User: The target is a plasmid stabilization protein from Cyanobacteriota, and the sequence I have may be only one domain of it. I also have a 78-residue minibinder as the starting design. What does the site look like?
Target sequence: MNTQYLPSFIKDLKALKSTPVFEPIQALVFAEIPNITKFEDIANLKKLKGYENAYRIRLGDYRIGVVFDG
Starting binder sequence: MEKLTLKFPDEESKKKILKIIEELGLNFKSIQKKFKEYKSVASSSKSNSFYLLVLLKKKGVFLKFDLKNRKVFFIPID

In silico complex, binder last:
């Protein structure tokens, strides 16, 4: 799957570098998601009702807002 | 400066979302910056793409961008 990252998303992730949540989030967005063949197989994925192509992924205390243009 | 139309789900949600935006330290300039970032990224990729837009702790607001109509939709996330 082709993945694109907003510069501000990358900046926010880098700000977590000293936290325990950094490595799981990094693995999710740079390894797991790019290698997924079916978008719906992403763990803790929730479609945002009433909004086309908008989703959030929950990981611990964090949420990642995603658009899938498929 | 580009003119963006800000969209909310309803008037009740707008009040809650504006409070969340204030708590996150977001302002109109940062929202415009995110819109421009998305426009640049989306213009170079067209099909079956994941766009990772925001990283939020517990509560937040997702920003969905409509490039053609220059709209930003605010979606609360729990």
């Amino acid at each position: 799957m082709n993945t694109q990252y907003l510069p501000s998303f990358i900046k926010d992730l880098k700000a977590l570098k000293s936290t325990p949540v950094f490595e799981p989030i990094q693995a999710l967005v740079f390894a797991e998601i790019p290698n997924i063949t079916k978008f719906e197989d992403i763990a803790n994925l929730k479609k945002l009702k009433g909004y086309e192509n908008a989703y959030r992924i929950r990981l611990g205390d964090y949420r990642i807002g995603v658009v899938f243009d498929g | 400066m580009e003119k963006l139309t800000l969209k909310f789900p309803d008037e009740e949600s707008k009040k809650k979302i504006l409070k969340i935006i204030e708590e996150l330290g977001l302002n109109f300039k940062s929202i415009q910056k995110k819109f421009k970032e998305y426009k640049s990224v989306a213009s170079s990729s067209k099909s079956n793409s994941f766009y990772l837009l925001v990283l939020l702790k517990k509560k937040g607001v997702f920003l969905k961008f409509d490039l053609k109509n220059r709209k930003v939709f605010f979606i609360p996330i729990d």

Model: The site is a greasy groove edged by exposed strand backbone. Binder strand 2, residues 48 to 57, makes backbone hydrogen bonds with two stretches of the target, residues 2 to 6 and 63 to 69. Its side chains meet target Phe9, Leu13, Val29, Ile33, Phe39 and Phe68. Binder helix 2 sits over target Leu6, Pro7 and Ser8, while binder strands 3 and 4 reach target Leu48, Tyr51 and Ala54. Target Asp12, Asp61 and Arg63 add charge near one end. All structures here are modelled, and each verdict is a prediction based on how the modelled interface scores, not a measurement.

User: Start with V54A, L55Q and L56H together, all in binder strand 2. Val54 packs on target Gly65 and pairs with its backbone, Leu55 fills a pocket of target Phe9, Asp12, Leu13, Leu16 and Tyr62, and Leu56 pairs with the backbone of target Arg63. Is this variant better, worse, or the same as the running best for binding the target?

Model: Worse, by prediction, so the starting design remains the running best. Gln55 only grazes target Asp12 and Tyr62, His56 lies loosely near Asp61 and Tyr62, and Ala54 now pairs with Arg63. A likely factor is the loss of greasy packing at 55, though the three substitutions can't be separated.

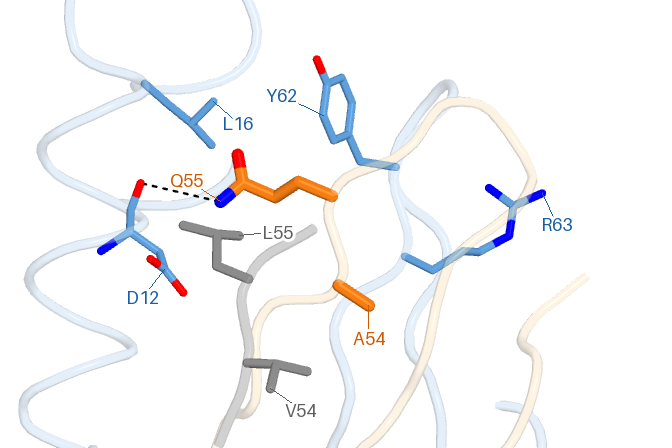
V54A and L55Q near target Asp12, Leu16, Tyr62 and Arg63, with the old binder laid onto the new pose; old side chains are gray, new ones orange and target residues blue. The close-ups each come from a single predicted structure, whose polar contacts are dashed; only those that persist from model to model count as bonds in the text.

User: Next, K34L and F50I. Lys34, in helix 2, hydrogen-bonds to target Ser8. Phe50, in strand 2, packs on target Met1, Thr3, Ile33, Phe39, Ile42 and Phe68. True or false: relative to the running best, this pair would favor binding to the target?

Model: True, as predicted, and both substitutions are carried forward. Ile50 still packs on target Met1, Ile33, Phe39 and Phe68 and keeps its backbone bonds to Asn2 and Gln4. Leu34 gives up the hydrogen bond and lies lightly against Leu6 and Ser8. Ile50 may suit the pocket because it is smaller yet still greasy, but the pair was not split.

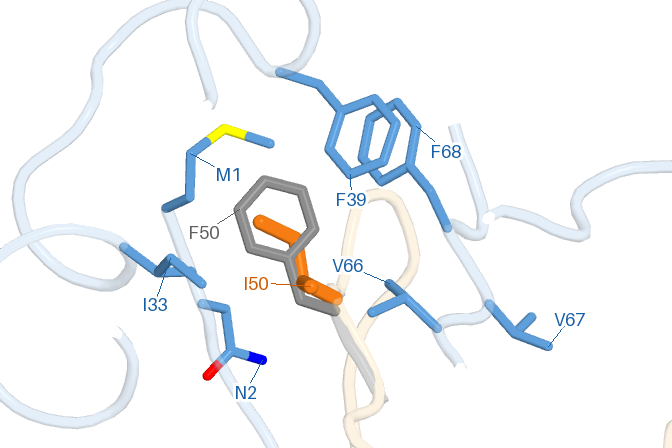
F50I beside target Met1, Asn2, Ile33, Phe39, Val66, Val67 and Phe68.

User: On that new running best, take Y38N, Y51E and K58L. Tyr38 in helix 2 packs on target Leu6. Tyr51 in strand 2 packs on target Gln4 and Val67. Lys58, in the loop after the strand, packs on target Asp61 and makes backbone bonds to Asp61 and Arg63. Does this render the binder less effective at binding the target?

Model: Yes, far less effective, according to the model; the running best stands. The variant isn't placed reliably on the target, so there are no new contacts to interpret. One plausible contributor is the negative charge of Glu51 where an aromatic ring had packed on Val67, but no single substitution can be blamed.

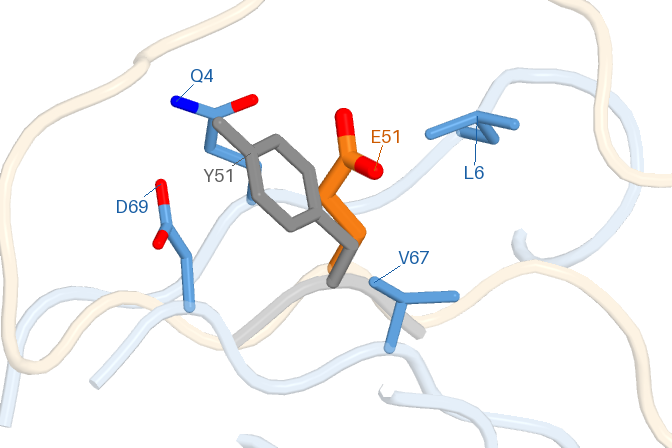
Y51E near target Gln4, Leu6, Val67 and Asp69.

User: Then K58R with D78M. Lys58 has the Asp61 and Arg63 contacts just described, and Asp78, at the binder's C-terminus, makes a backbone hydrogen bond to target Arg63. Does the pair confer improved recognition of the target?

Model: No; predicted recognition is about the same, and the running best is kept. Arg58 reproduces every contact of Lys58, while Met78 only brushes Arg63. The likely reason for the tie at 58 is that arginine keeps the positive charge facing Asp61.

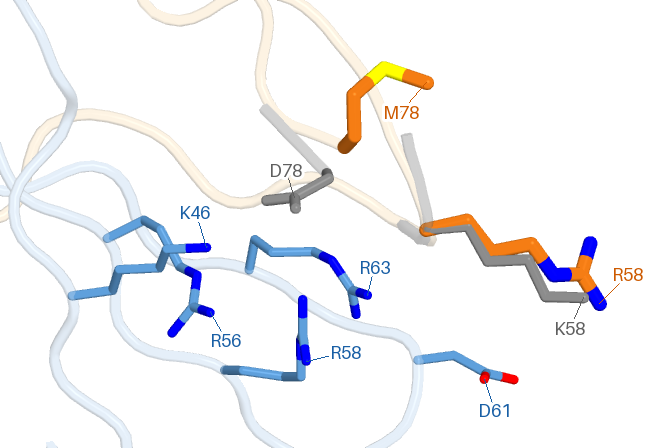
K58R and D78M near target Lys46, Arg56, Arg58, Asp61 and Arg63.

User: Now L53Y and L55H in strand 2. Leu53 packs on target Leu6 and Val67 and pairs with the backbone of Gly65; Leu55 sits against target Phe9, Asp12, Leu13 and Tyr62. Would you expect this to loosen the binder's hold on the target?

Model: Yes, the hold is predicted to loosen, and neither substitution is kept. Tyr53 retains Leu6 and the Gly65 pairing but loses Val67. His55 leaves its pocket and merely skims target Arg63, Ile64 and Gly65. Histidine is more polar than leucine, which probably suits that greasy pocket less well, though Tyr53 may share the cost.

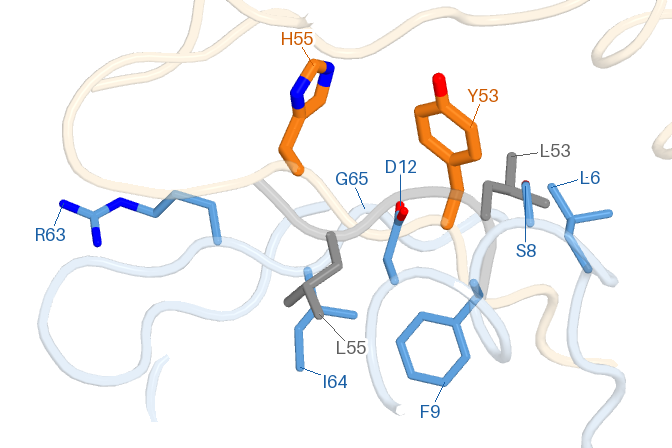
L53Y and L55H near target Leu6, Ser8, Phe9, Asp12, Arg63, Ile64 and Gly65.

User: What about P9K, L55I and L56S? Pro9, in a binder loop, lightly touches target Tyr51. Leu55 fills the Phe9 and Leu13 pocket, and Leu56 pairs with the backbone of target Arg63. Does this weaken the interaction between the binder and the target?

Model: Yes, the modelled interaction weakens, and the running best is unchanged. Ile55 actually touches more of the target, adding Leu16, Ile25 and a backbone hydrogen bond to Asp12. Ser56 keeps its pairing, and Lys9 shifts to graze target Lys49. The contacts don't explain the drop; one possible cost is Lys9 nearing another positive charge.

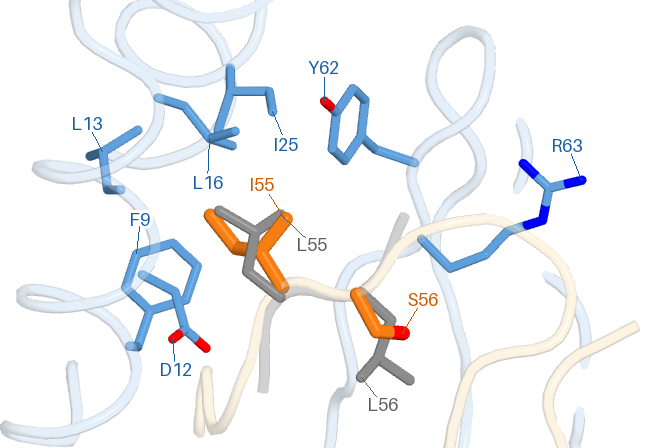
L55I and L56S near target Phe9, Asp12, Leu13, Leu16, Ile25, Tyr62 and Arg63.

User: Consider L55H with F62V. Leu55 occupies the same pocket, and Phe62, in strand 3, packs on target Leu48, Ala54, Gly65, Val66 and Val67. Is this variant better, worse, or the same as the running best?

Model: Worse, on the prediction, so nothing is carried forward. His55 keeps target Phe9 and Tyr62 and gains a backbone hydrogen bond to Asp12, but loses Leu13. Val62 reaches only Leu48 and Gly65. Two smaller or more polar side chains probably fill the greasy surface less well, with their shares unknown.

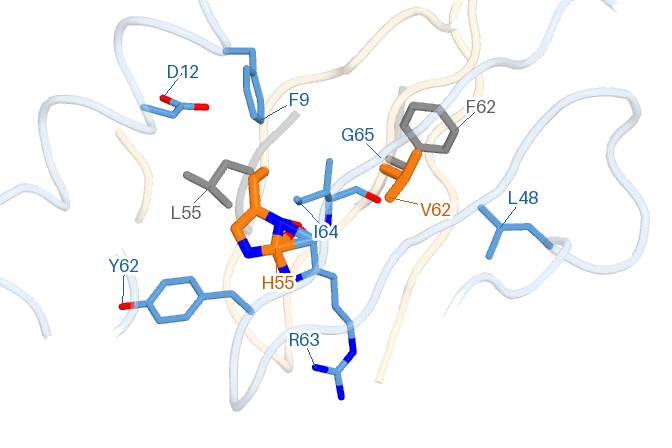
L55H and F62V near target Phe9, Asp12, Leu48, Tyr62, Arg63, Ile64 and Gly65.

User: L56Q comes alone. Leu56, in strand 2, meets the target only through backbone pairing with Arg63. True or false: relative to the running best, it would favor binding?

Model: True, in the model, and L56Q joins the running best. Gln56 keeps the same backbone pairing. Nearby, binder Lys57 now packs on target Asp61, while binder Lys64 lets go of Ala54. A polar side chain may simply suit this spot better than leucine, but the contacts give little direct explanation.

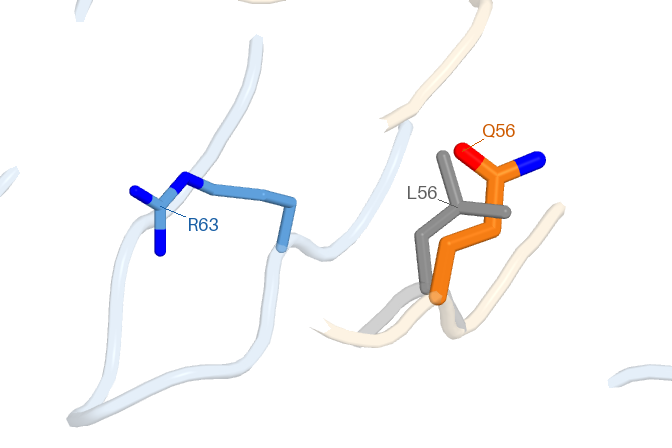
L56Q beside target Arg63.

User: With Gln56 in place, try N27T, F62L and F73Y. Asn27 is in a loop with no steady target contact. Phe62 packs on target Leu48, Ala54, Gly65, Val66 and Val67, and Phe73, in strand 4, just reaches target Tyr51. Does the set render the binder less effective?

Model: No, it is predicted to be far more effective, and all three substitutions enter the running best. Tyr73 now packs on target Tyr51. Leu62 keeps Leu48, Ala54 and Gly65 but drops the two valines, and binder Val41 gains packing on Leu6. Thr27 still touches nothing. The firmer pairing of two aromatic residues, 73 with Tyr51, may help, but the gain belongs to the set.

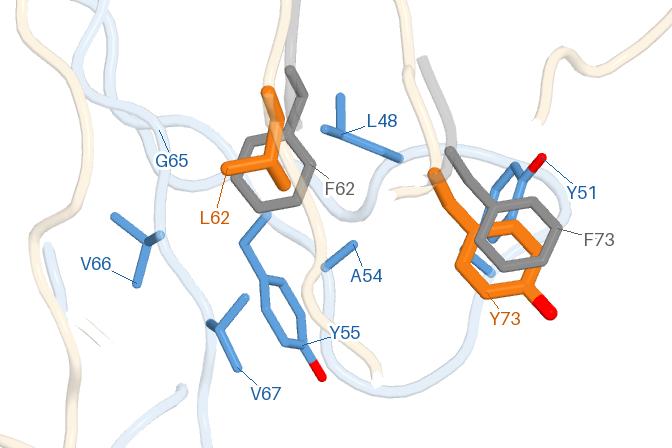
F62L and F73Y near target Leu48, Tyr51, Ala54, Tyr55, Gly65, Val66 and Val67.

User: Against this latest running best, take S47F and L52E. Ser47, in the loop before strand 2, lightly touches target Asp69. Leu52 packs on target Thr3, Tyr5, Phe9, Val29, Ile64 and Val66 and pairs with the backbone of Gln4 and Leu6. Does this confer improved recognition?

Model: No, recognition is predicted to worsen greatly, and the running best holds. The model finds no dependable placement, so the new contacts can't be read. Glutamate puts a negative charge where leucine was surrounded by mostly greasy residues, a likely problem, although Phe47 changed too.

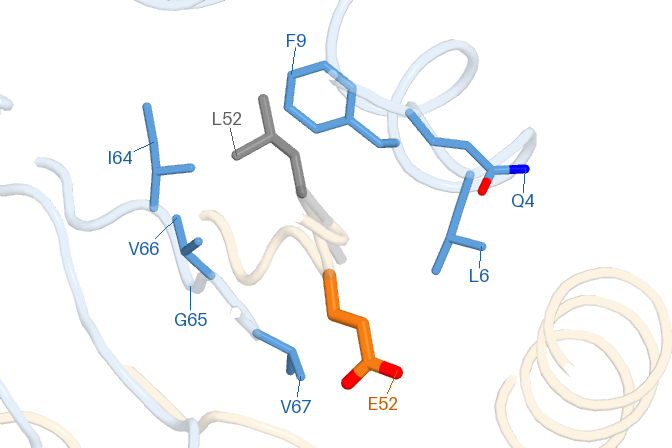
L52E near target Gln4, Leu6, Phe9, Ile64, Gly65, Val66 and Val67.

User: L55I now stands by itself. Leu55 packs on target Phe9, Asp12, Leu13 and Tyr62. Would you expect it to loosen this binder's hold on the target?

Model: Yes, the prediction is a looser hold, so Leu55 stays. Ile55 again adds Leu16, Ile25 and a backbone hydrogen bond to Asp12, yet the variant ranks lower. Binder Asp78 loses its salt bridge with target Lys46, which may contribute; the contacts at 55 itself would not suggest a loss.

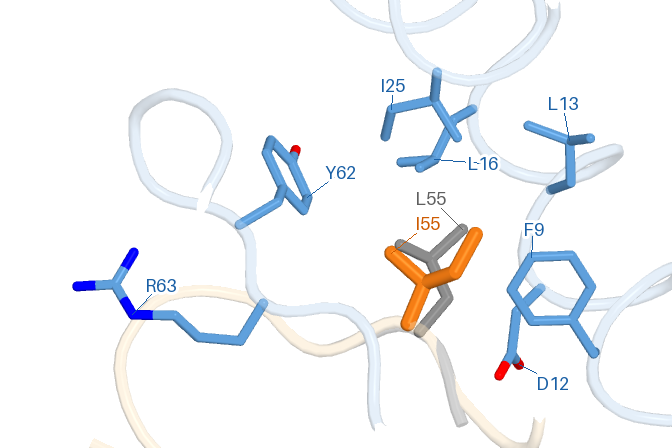
L55I near target Phe9, Asp12, Leu13, Leu16, Ile25, Tyr62 and Arg63.

User: P9K returns with L53Q. Pro9 grazes target Tyr51; Leu53 packs on target Leu6 and Val67 and pairs with Gly65. Does this weaken the interaction?

Model: Yes, the computed interaction is weaker, and the running best is untouched. Gln53 keeps Leu6 and the Gly65 pairing but loses Val67, and Lys9 still only grazes Tyr51. Binder Leu62 picks up Val66 and Val67, while Val41 loses Leu6. Polar glutamine is probably a poorer partner for valine, though Lys9 came along with it.

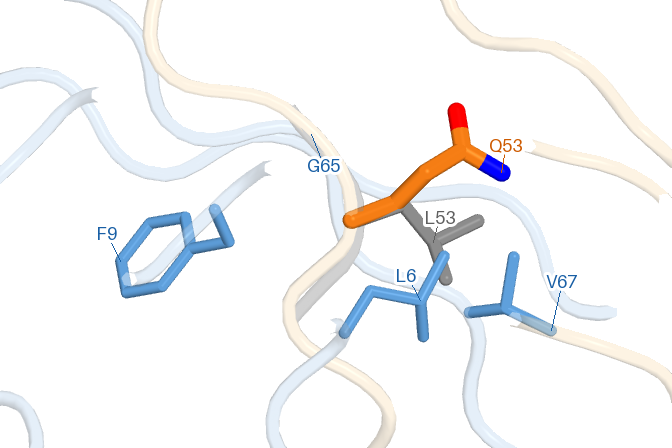
L53Q near target Leu6, Phe9, Gly65 and Val67.

User: Now L53Q, L55I and K58G together. Leu53 touches Leu6 and Val67, Leu55 fills the Phe9 pocket, and Lys58 packs on and pairs with target Asp61. Is this variant better, worse, or the same as the running best?

Model: Far worse, the model predicts, and all three are dropped. Gln53 and Ile55 both end up against target Arg63, away from their former partners, and Gly58 has no steady target contact. Losing the positive side chain opposite Asp61 may matter, but this variant alone can't show that.

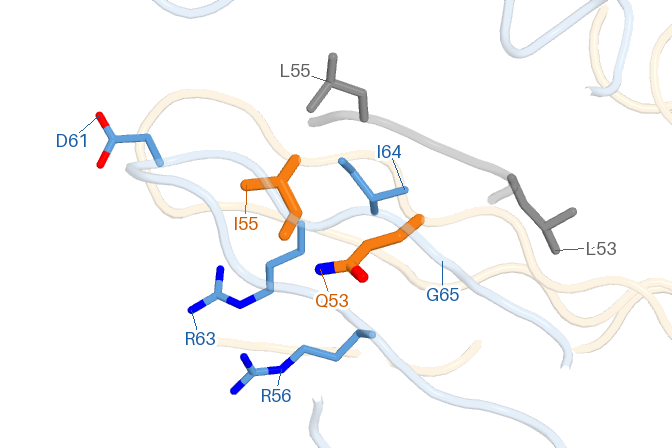
L53Q and L55I near target Arg56, Asp61, Arg63, Ile64 and Gly65, with the old binder laid onto the new pose.

User: Then K58G alone, removing the side chain that packs on target Asp61. True or false: relative to the running best, it would favor binding?

Model: False; it is predicted to disfavor binding strongly, and Lys58 is retained. The single substitution is enough to leave the model without a trustworthy pose. Glycine has no charged side chain to offer Asp61, a likely part of the loss.

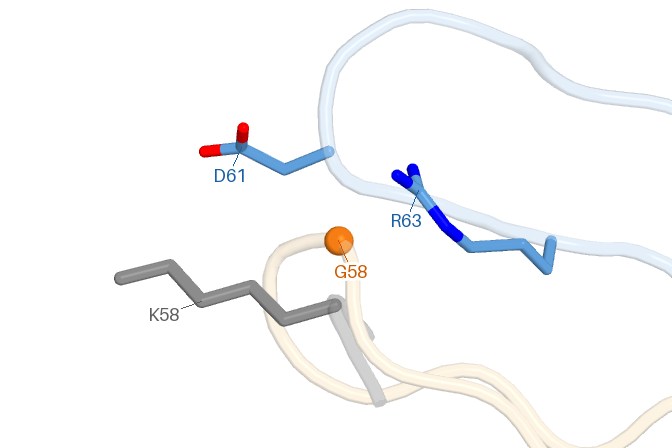
K58G near target Asp61 and Arg63, with the variant laid onto the earlier design's pose.

User: P9K and L53Q again, this time with R70K. Pro9 and Leu53 have the contacts already described, and Arg70, in strand 4, has no steady target contact. Does this render the binder less effective?

Model: Yes, less effective by prediction, leaving the running best as it was. Lys9 now packs on target Tyr51, but binder Tyr73 loses that same residue. Gln53 again keeps Leu6 and Gly65 without Val67, and Lys70 still touches nothing. The loss of greasy contact at 53 is again a reasonable suspect, not an isolated cause.

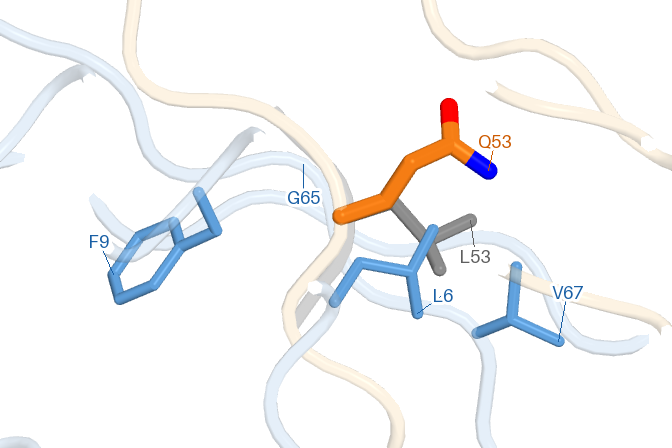
L53Q near target Leu6, Phe9, Gly65 and Val67.

User: And L53Q with L55I, leaving Lys58 alone? Leu53 packs on target Leu6 and Val67, and Leu55 on Phe9, Asp12, Leu13 and Tyr62. Does the pair confer improved recognition?

Model: No, recognition is predicted to worsen, and neither is adopted. Gln53 adds backbone bonds to target Ser8 and Phe9 but loses Val67; Ile55 again gains Leu16 and Ile25. Meanwhile, binder Glu37 loses its hydrogen bond to Ser8. That lost polar contact may offset the gains.

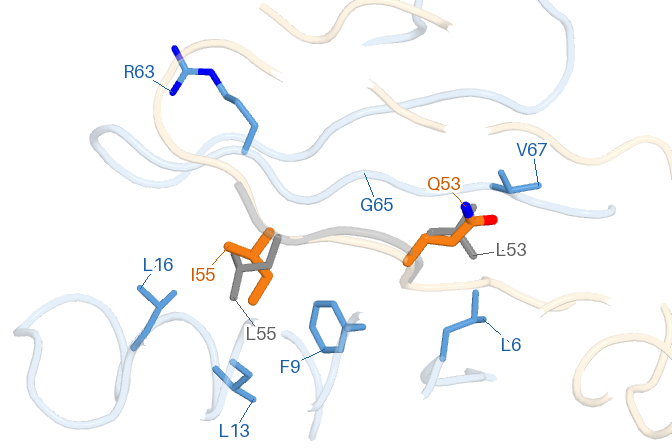
L53Q and L55I near target Leu6, Phe9, Leu13, Leu16, Arg63, Gly65 and Val67.

User: Take L52I alone. Leu52 packs on target Thr3, Tyr5, Phe9, Val29, Ile64 and Val66. Would you expect it to loosen the hold?

Model: Yes, it is expected to loosen, so Leu52 remains. Ile52 keeps the backbone pairing with Gln4 and Leu6 but no longer packs on Val29 or Ile64. Isoleucine is just as greasy, so its different shape probably fits this pocket less well.

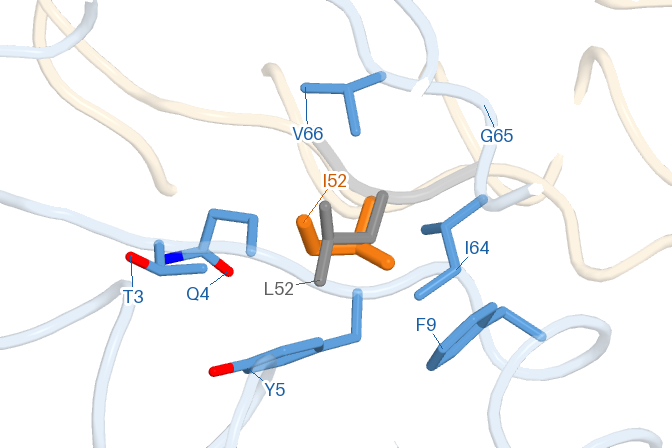
L52I near target Thr3, Gln4, Tyr5, Phe9, Ile64, Gly65 and Val66.

User: Finally, F8R. Phe8, in a binder loop, only skims target Tyr51. Does it weaken the interaction between the binder and the target?

Model: Yes, the predicted weakening is large, and Phe8 is kept. Arg8 has no steady target contact. So slight a lost contact doesn't account for so big a drop; a charge replacing a greasy ring might disturb the binder itself, but that is only a guess.

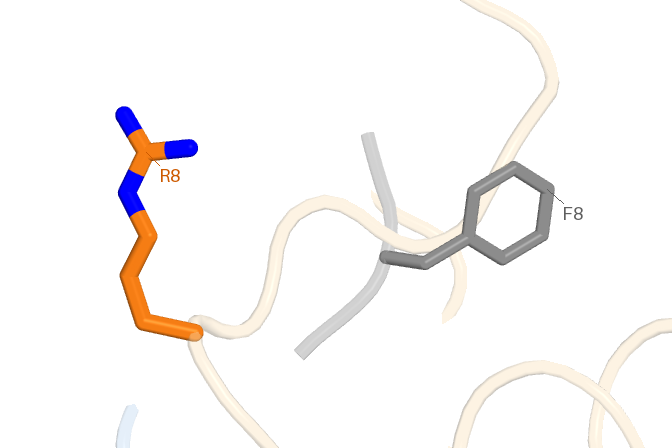
F8R with the old binder laid onto the new pose; no target residue is close enough to be drawn.

User: Which design is best overall, then?

Model: The one carrying K34L, F50I, L56Q, N27T, F62L and F73Y, predicted to be far better than the start.
Final binder sequence: MEKLTLKFPDEESKKKILKIIEELGLTFKSIQKLFKEYKSVASSSKSNSIYLLVLQKKKGVLLKFDLKNRKVYFIPID

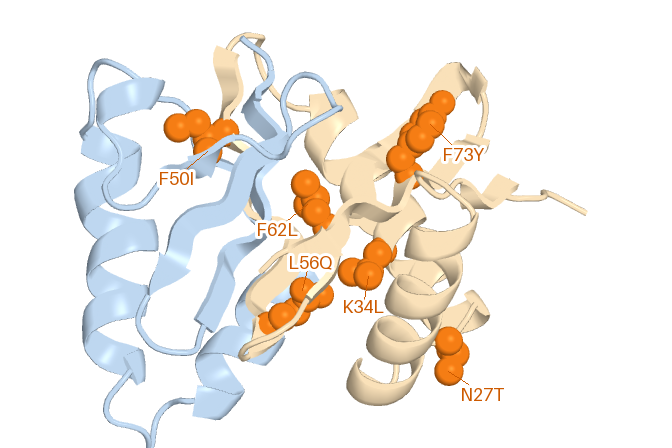
The whole final complex, with the target pale blue, the binder pale orange and the side chains that differ from the start as orange spheres.

User: What does this target want from a binder?

Model: The predictions favor a strand that pairs with both exposed target stretches and points greasy side chains into the groove. At 52 and 55, they favor leucine: isoleucine alone ranks worse at either position, even where it gains contacts. Histidine or glutamine at 55, and glutamate at 52, appear only in losing combinations. Position 50 accepts isoleucine, and leucine at 53 looks worth keeping, since every variant with glutamine or tyrosine there falls, always alongside other changes.

At 58, a positive side chain facing target Asp61 is favored. Arginine holds level in a pair, whereas glycine alone is very costly. At 56, where the backbone does the pairing, glutamine beats leucine. Around target Tyr51 and Leu48, Tyr73 and Leu62 belong to a strongly favored set, though their separate worth is unknown. Phe8 should stay despite its faint contact. Above all, the predictions advise against putting charge or extra polarity into the greasy groove, and against judging a substitution by its number of contacts alone.